The target was a DUF1652 domain-containing protein from Pseudomonas, possibly represented here by a single domain. Its binding site comprised an exposed β-strand edge, with neighbouring strand, loop and helix surfaces.

Target sequence: MFLSALELRNIVESSFLPKRCQCTLSPDLSMTVKVYSDVETDHLDLFVTGIDAHRLNGCREINNLIAELRTDLEHNRHSELLHPTSKAH

Starting 85-residue minibinder: SPSRVEYRVLELRIHENTVEIVAVAGGYRFRVRVRLMPSGSLRAVARPLPSPPPSLSEREQNRLMERVAEAIRREVRELVRRLAQ

The predicted pose of the binder on its target:
């Protein structure tokens, strides 16, 4: 019943397609998620760290995490639309 | 305590279980939000803010933002520990 680290990373990373997503898991089971822009190479749309991976032991917990990350991504996107990062000083 | 990255806090906002900070490091601005999760863990979310034309590559700016976000999360963890005693 346990997901491997590879399976967990694949689920999280695939949840943000077509945006490129990099999910890394540290030895202490702290997880970091990076979601990159699909229009600006290497621009991060979302950086989240400090996710407790040891609590991600089932589909419900993983789906809840993905929903939270999508909410964070939308929050960042709304802020960027009101205050665009390009050409601003 | 020493940080592996130097940053300055430009703005600080505390709301419910969230600390929001606008930080400057190396001339670049970042918004970092640290949230106290129901589990007791701290989760940090960061994004870049408008900054002067870059002398750093996008990858270098990302690395700087990541280091700053982690440093801020550690500082918030210490604050939470003090308030919980």
């Amino acid at each position: 019943m346990f997901l491997s680290a590879l399976e967990l990373r694949n689920i999280v990373e695939s949840s943000f397609l077509p945006k490129r997503c990099q999910c890394t898991l540290s030895p202490d089971l702290s997880m970091t998620v990076k979601v990159y822009s699909d229009v600006e190479t290497d621009h991060l749309d979302l950086f989240v760290t400090g996710i407790d991976a040891h609590r991600l032991n089932g589909c419900r917990e993983i789906n809840n995490l993905i929903a939270e990350l999508r909410t964070d991504l939308e929050h960042n996107r709304h802020s960027e639309l009101l205050h665009p990062t390009s050409k601003a000083h | 305590s020493p940080s592996r990255v130097e940053y300055r806090v430009l703005e600080l906002r505390i709301h419910e279980n969230t600390v929001e900070i606008v930080a400057v490091a190396g001339g670049y601005r970042f918004r970092v939000r640290v949230r106290l999760m129901p589990s007791g863990s701290l989760r940090a979310v960061a994004r870049p803010l408008p900054s002067p034309p870059p002398s750093l590559s996008e990858r270098e700016q990302n690395r700087l933002m990541e280091r700053v976000a982690e440093a801020i999360r550690r500082e918030v963890r210490e604050l939470v520990r003090r308030l919980a005693q």

All structures and effects on binding were computed, and none was measured. In the starting model, the binder's fourth strand paired with target Phe47 and Thr49, while its first helix lay across target Lys34, Leu44 and Phe47. Each candidate carried mutations in the binder and was compared with the parent sequence, the best design up to that point.

## Candidate 1: L42F and A46K

Together, L42F and A46K made predicted binding much weaker. In the binder's pairing strand, Leu42 had only grazed target Thr49 and Gly50, while Ala46 had formed a backbone hydrogen bond with target Phe47. The candidate had no reliable bound model. Larger side chains may have obstructed pairing, but neither mutation could be blamed individually.

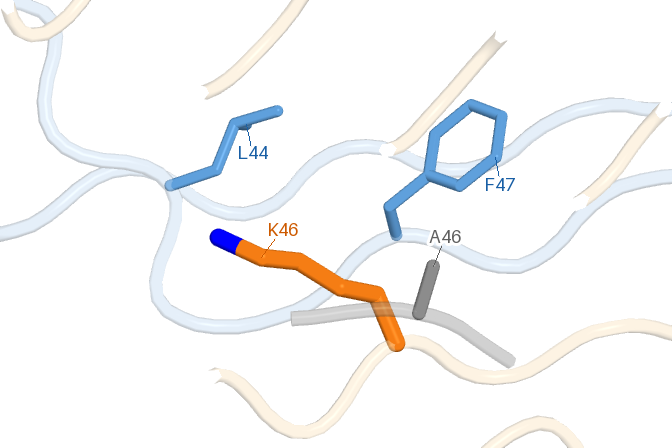
A46K near target Leu44 and Phe47, with the old side chain gray, the new one orange and target residues blue. Each close-up shows one of several predicted models, with close polar atoms joined by dashes; the text follows the consensus of the predictions, so the two can differ.

## Candidate 2: L42F and A44E

Computed binding fell sharply with L42F and A44E. Binder Ala44 had hydrogen-bonded to target Thr49, backbone to backbone. With glutamate here and phenylalanine two positions away, the binder could not be placed with confidence, and the two effects could not be separated.

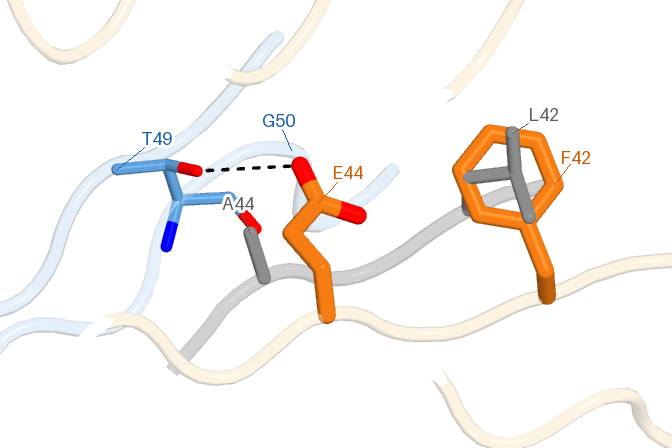
A44E and L42F near target Thr49 and Gly50.

## Candidate 3: R43N

R43N strengthened predicted binding. Arg43, in the binder's pairing strand, had packed against target Val48 and Ile51 and formed a salt bridge with target Glu68. Asparagine instead rested against target Gly50. Elsewhere, binder Arg35 gained a salt bridge to target Asp72, and binder Met65 met target Phe47. The shorter, neutral side chain may have let the partners settle together better, outweighing the lost contacts. This candidate became the parent sequence.

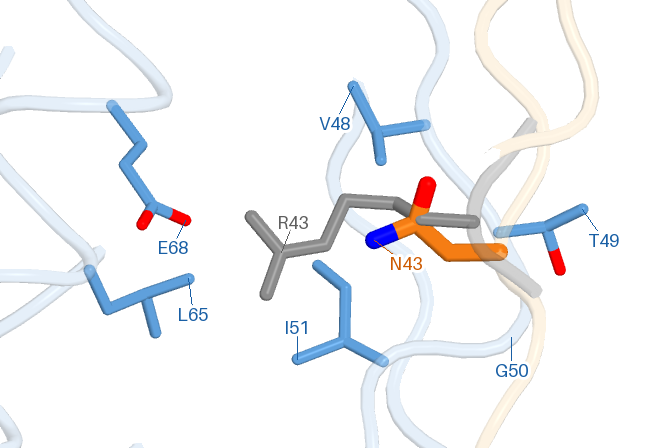
R43N with target Val48, Thr49, Gly50, Ile51, Leu65 and Glu68.

## Candidate 4: A44E

On its own, A44E was predicted to be severely damaging. No dependable complex replaced the one in which binder Ala44 bonded to target Thr49. Glutamate has the same backbone groups as alanine, so the likely difficulty was fitting its larger side chain where the strands met.

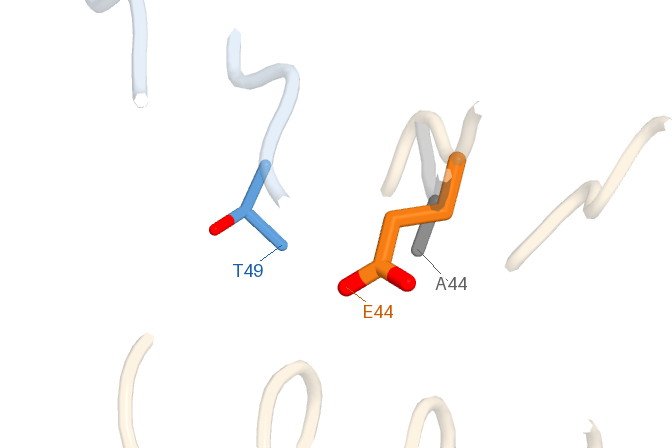
A44E overlaid on the parent's pose beside target Thr49.

## Candidate 5: M65F and E66N

The pair M65F and E66N greatly weakened predicted binding. In the binder's helix, Met65 and Glu66 had both packed against target Phe47, and Glu66 had formed a salt bridge with target Lys34. The candidate's placement was uncertain. Either the rigid ring or the loss of negative charge could have contributed.

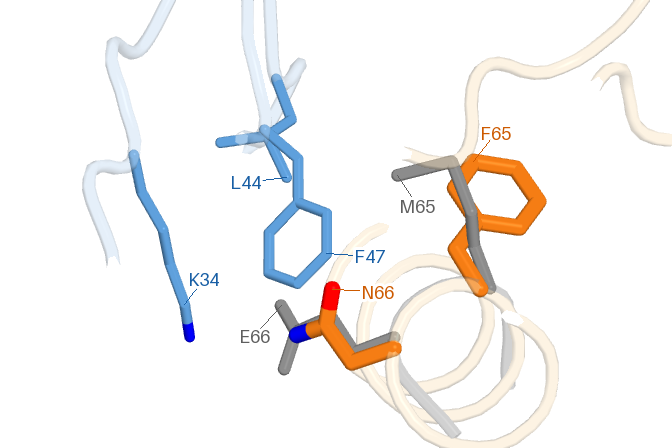
M65F and E66N overlaid on the parent's pose near target Lys34, Leu44 and Phe47.

## Candidate 6: M65W

With M65W, computed binding dropped steeply. Binder Met65 had lain against target Phe47, whereas tryptophan yielded no credible bound structure. Methionine can bend around its neighbours, and this surface apparently suited it better than a broad aromatic ring.

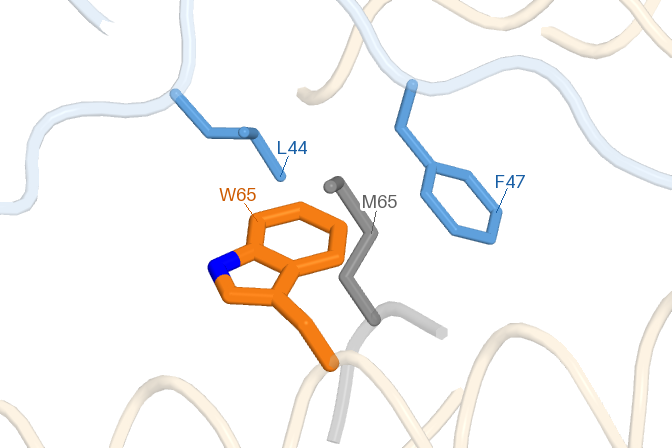
M65W overlaid on the parent's pose near target Leu44 and Phe47.

## Candidate 7: E66Y

E66Y also left predicted binding far weaker, with no trustworthy model of the complex. Binder Glu66 had offered its methylene groups to target Phe47 and its carboxylate to target Lys34. Tyrosine could not reproduce that salt bridge, and its bulk may have added a penalty.

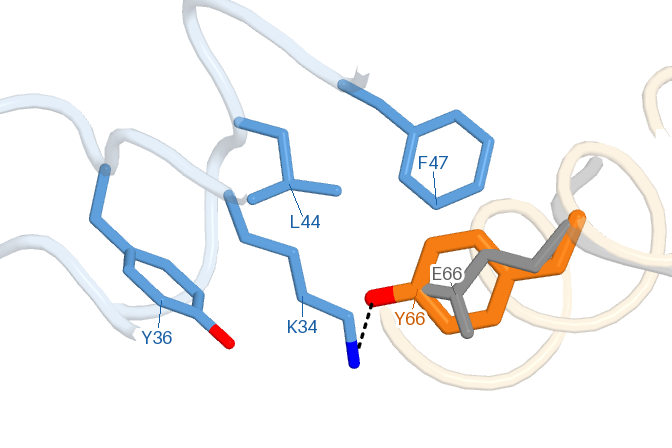
E66Y with target Lys34, Tyr36, Leu44 and Phe47.

## Candidate 8: L42H and A69M

Combining L42H with A69M was predicted to be highly damaging. Binder Leu42 had only brushed target Gly50, while Ala69 in the binder's helix had packed against target Phe47. The candidate found no convincing docked position. Methionine may have held the helix away from the ring, although histidine could also have been responsible.

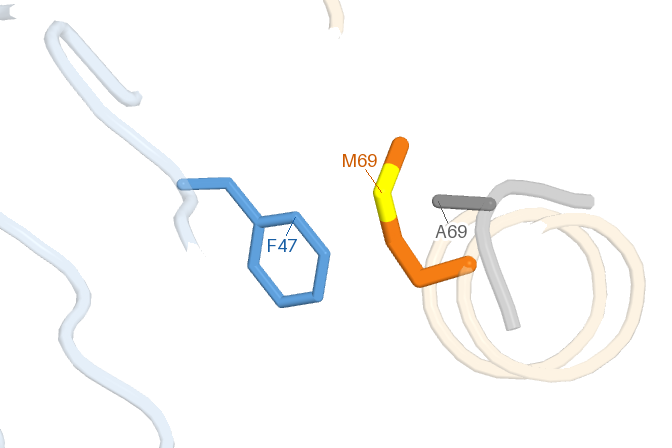
A69M overlaid on the parent's pose beside target Phe47.

## Candidate 9: R47Q

Computed binding went up with R47Q. Arginine and glutamine at this position in the binder's pairing strand both packed against target Asn76, so the contacts did not explain the gain. A shorter, uncharged side chain may have suited this polar neighbour. The candidate became the parent sequence, carrying R43N and R47Q.

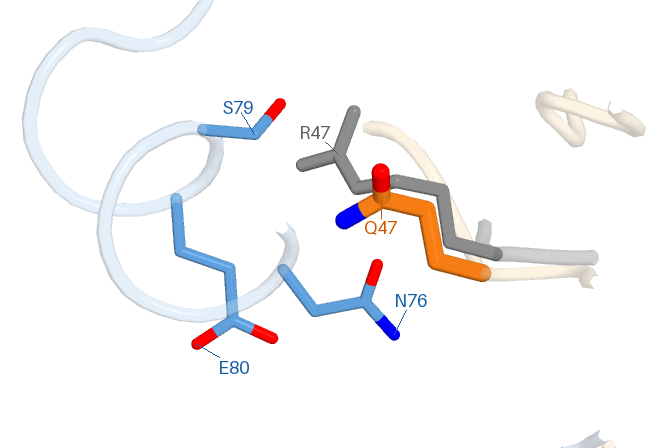
R47Q with target Asn76, Ser79 and Glu80.

## Candidate 10: A44N

A44N made predicted binding much weaker. Asparagine kept alanine's backbone hydrogen bond to target Thr49 and added another hydrogen bond to it, while binder Gln47 bonded to the backbone of target Asn76. However, binder Ala69 and Arg73 lost their packing against target Phe47 and Gly50, respectively. As the glutamate result had suggested, position 44 seemed short of room, and extra bulk probably displaced the helix.

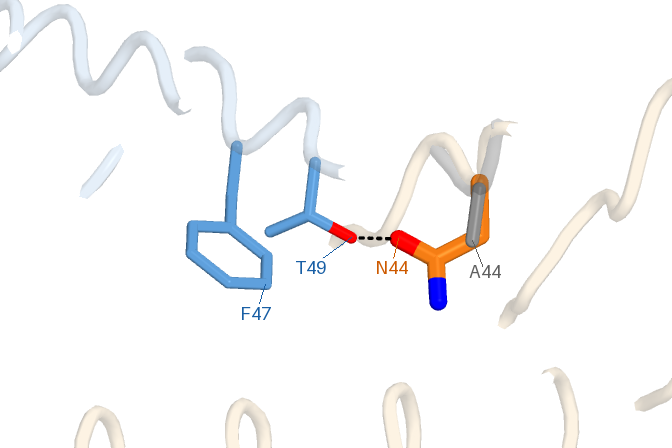
A44N with target Phe47 and Thr49.

## Candidate 11: V45Y

A large fall in computed binding followed V45Y. Valine in the binder's pairing strand had packed against target Val48. Tyrosine retained that contact and reached target Asp72, and binder Ser39 met target Arg55, but binder Asn43 left target Gly50. The ring may have disturbed the strand's seating, though these changes did not clearly explain so large a loss.

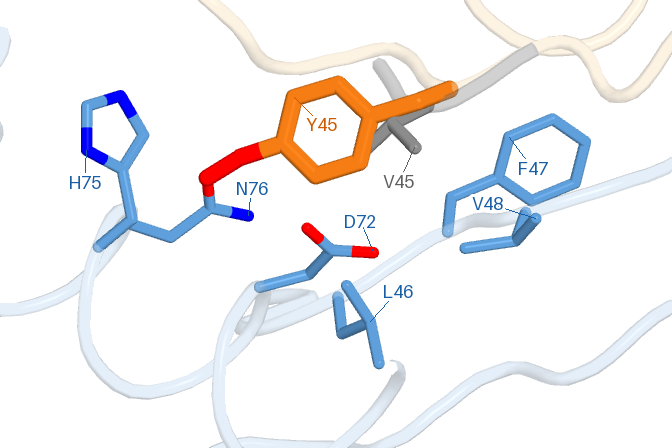
V45Y with target Leu46, Phe47, Val48, Asp72, His75 and Asn76.

## Candidate 12: N62Y

Predicted binding was weaker with N62Y. Asn62 in the binder's helix had bonded to the backbone of target Asp42 and packed against target Leu44. Tyrosine touched target His43 and Leu44 and hydrogen-bonded to both, but the Asp42 bond disappeared, and binder Glu58 lost its packing on target His43. A compact amide appeared to fit this loop better.

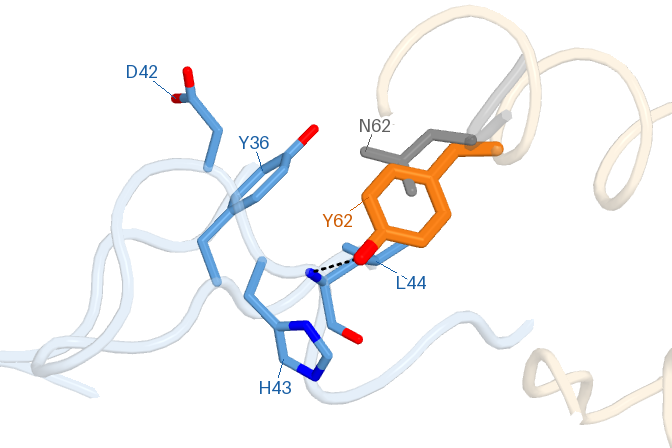
N62Y with target Tyr36, Asp42, His43 and Leu44.

## Candidate 13: E66P

E66P lowered computed binding. Proline still touched target Phe47 but could not form the salt bridge with target Lys34, and binder Glu58 and Arg59 lost contact with target Asp42. Proline may have distorted the helix. The missing charge, shared with the asparagine and tyrosine candidates, offered a common explanation.

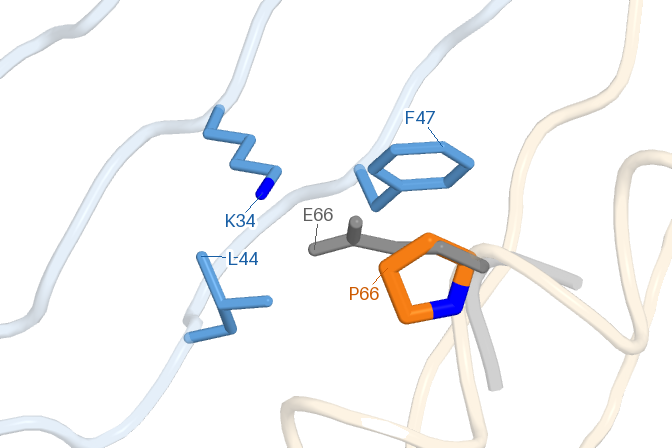
E66P with target Lys34, Leu44 and Phe47.

## Candidate 14: P50L

P50L was predicted to be tolerated, without a clear gain. Pro50, in a binder loop, had rested against target His83, whereas leucine made no lasting contact. This peripheral packing evidently contributed little, and the parent sequence was kept.

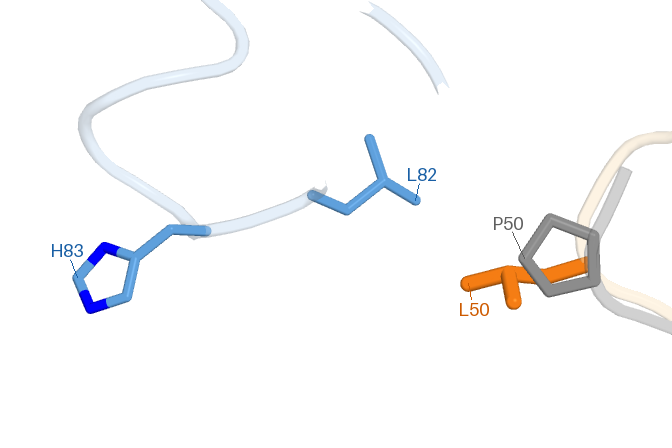
P50L with target Leu82 and His83.

## Candidate 15: R31H and M37F

Computed binding was essentially unchanged by R31H and M37F, both in the binder's third strand. Arg31 had hydrogen-bonded to target Ser79, which histidine only skimmed. Phenylalanine, like Met37 before it, hardly reached target Glu68. Both positions seemed marginal, although opposing effects could have cancelled. Neither mutation was retained from this candidate.

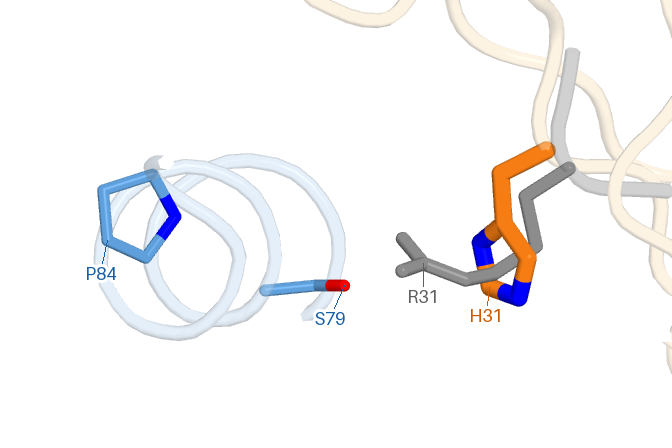
R31H with target Ser79 and Pro84.

## Candidate 16: Q47S

Q47S left predicted binding about the same. Serine, like glutamine, packed against target Asn76, while binder Met65 moved from target Phe47 to target Leu44. This supported the inference that a neutral polar residue smaller than arginine sufficed. The parent sequence kept glutamine.

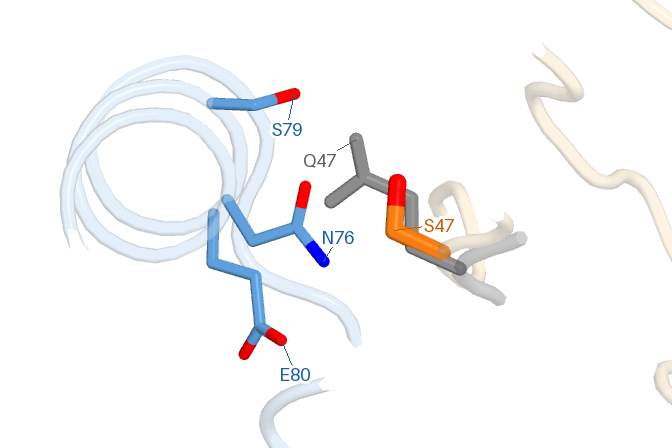
Q47S with target Asn76, Ser79 and Glu80.

## Candidate 17: A44L and E66A

With A44L and E66A, predicted binding was far weaker, and the binder's position could not be established. The mutations enlarged the residue paired with target Thr49 and removed the side chain that had engaged target Lys34 and Phe47. Both positions had been sensitive individually, so either could account for the loss.

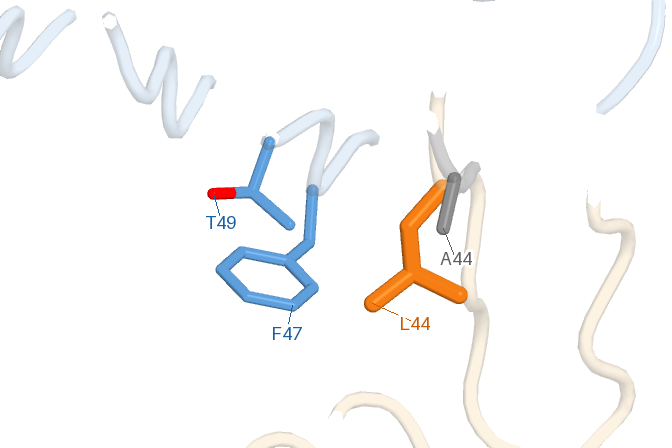
A44L with target Phe47 and Thr49.

## Candidate 18: R31H and E58A

Together, R31H and E58A were predicted to be advantageous. Histidine gave up the hydrogen bond from binder Arg31 to target Ser79 and only grazed target Asn76. In the binder's helix, Ala58 kept glutamate's packing against target Asp42 and His43 but lost the hydrogen bond to the latter.

The binder shifted. Its Ala46 now packed against target Phe47, and its Asn62 touched target His43 and bonded to the backbone of target Leu44. Binder Arg59 left target Asp42, and binder Met65 left target Phe47. Removing a negative charge beside target Asp42 may have helped, but neither mutation was tested alone. Both were carried forward.

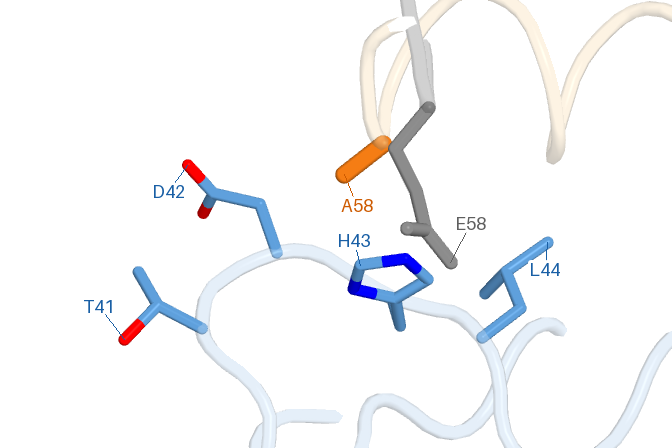
E58A with target Thr41, Asp42, His43 and Leu44.

## The resulting design

Candidate 18 was the best overall, combining R31H, R43N, R47Q and E58A. Its interface was modelled with confidence, and its predicted binding was far stronger than that of the starting design.

Final sequence: SPSRVEYRVLELRIHENTVEIVAVAGGYRFHVRVRLMPSGSLNAVAQPLPSPPPSLSAREQNRLMERVAEAIRREVRELVRRLAQ

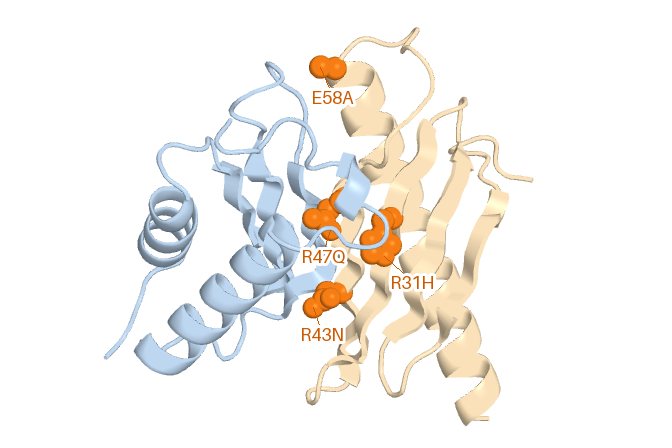
The final complex, with the target pale blue, the binder pale orange and side chains differing from the start shown as orange spheres.

## What the predictions favored

The predictions favored close backbone pairing of binder Ala44 and Ala46 with target Thr49 and Phe47. Compact valine at binder position 45 suited target Val48. Flanking these, neutral polar residues were preferred to arginine: asparagine at 43 by target Gly50, and glutamine or serine at 47 by target Asn76.

In the binder's helix, the predictions favored Asn62 against the target loop from Asp42 to Leu44, flexible Met65 beside target Leu44, and Glu66 for its charge pairing with target Lys34. The best model also placed small Ala58 against that loop and Ala69 against target Phe47, while binder Arg33 and Arg35 supplied positive charge to the acidic patch formed by target Glu68 and Asp72.

The changes to avoid were enlarging binder position 44, placing large aromatic rings at 45, 62 or 65, and replacing Glu66. Added hydrogen bonds did not improve predicted binding when they came at the expense of the existing packing.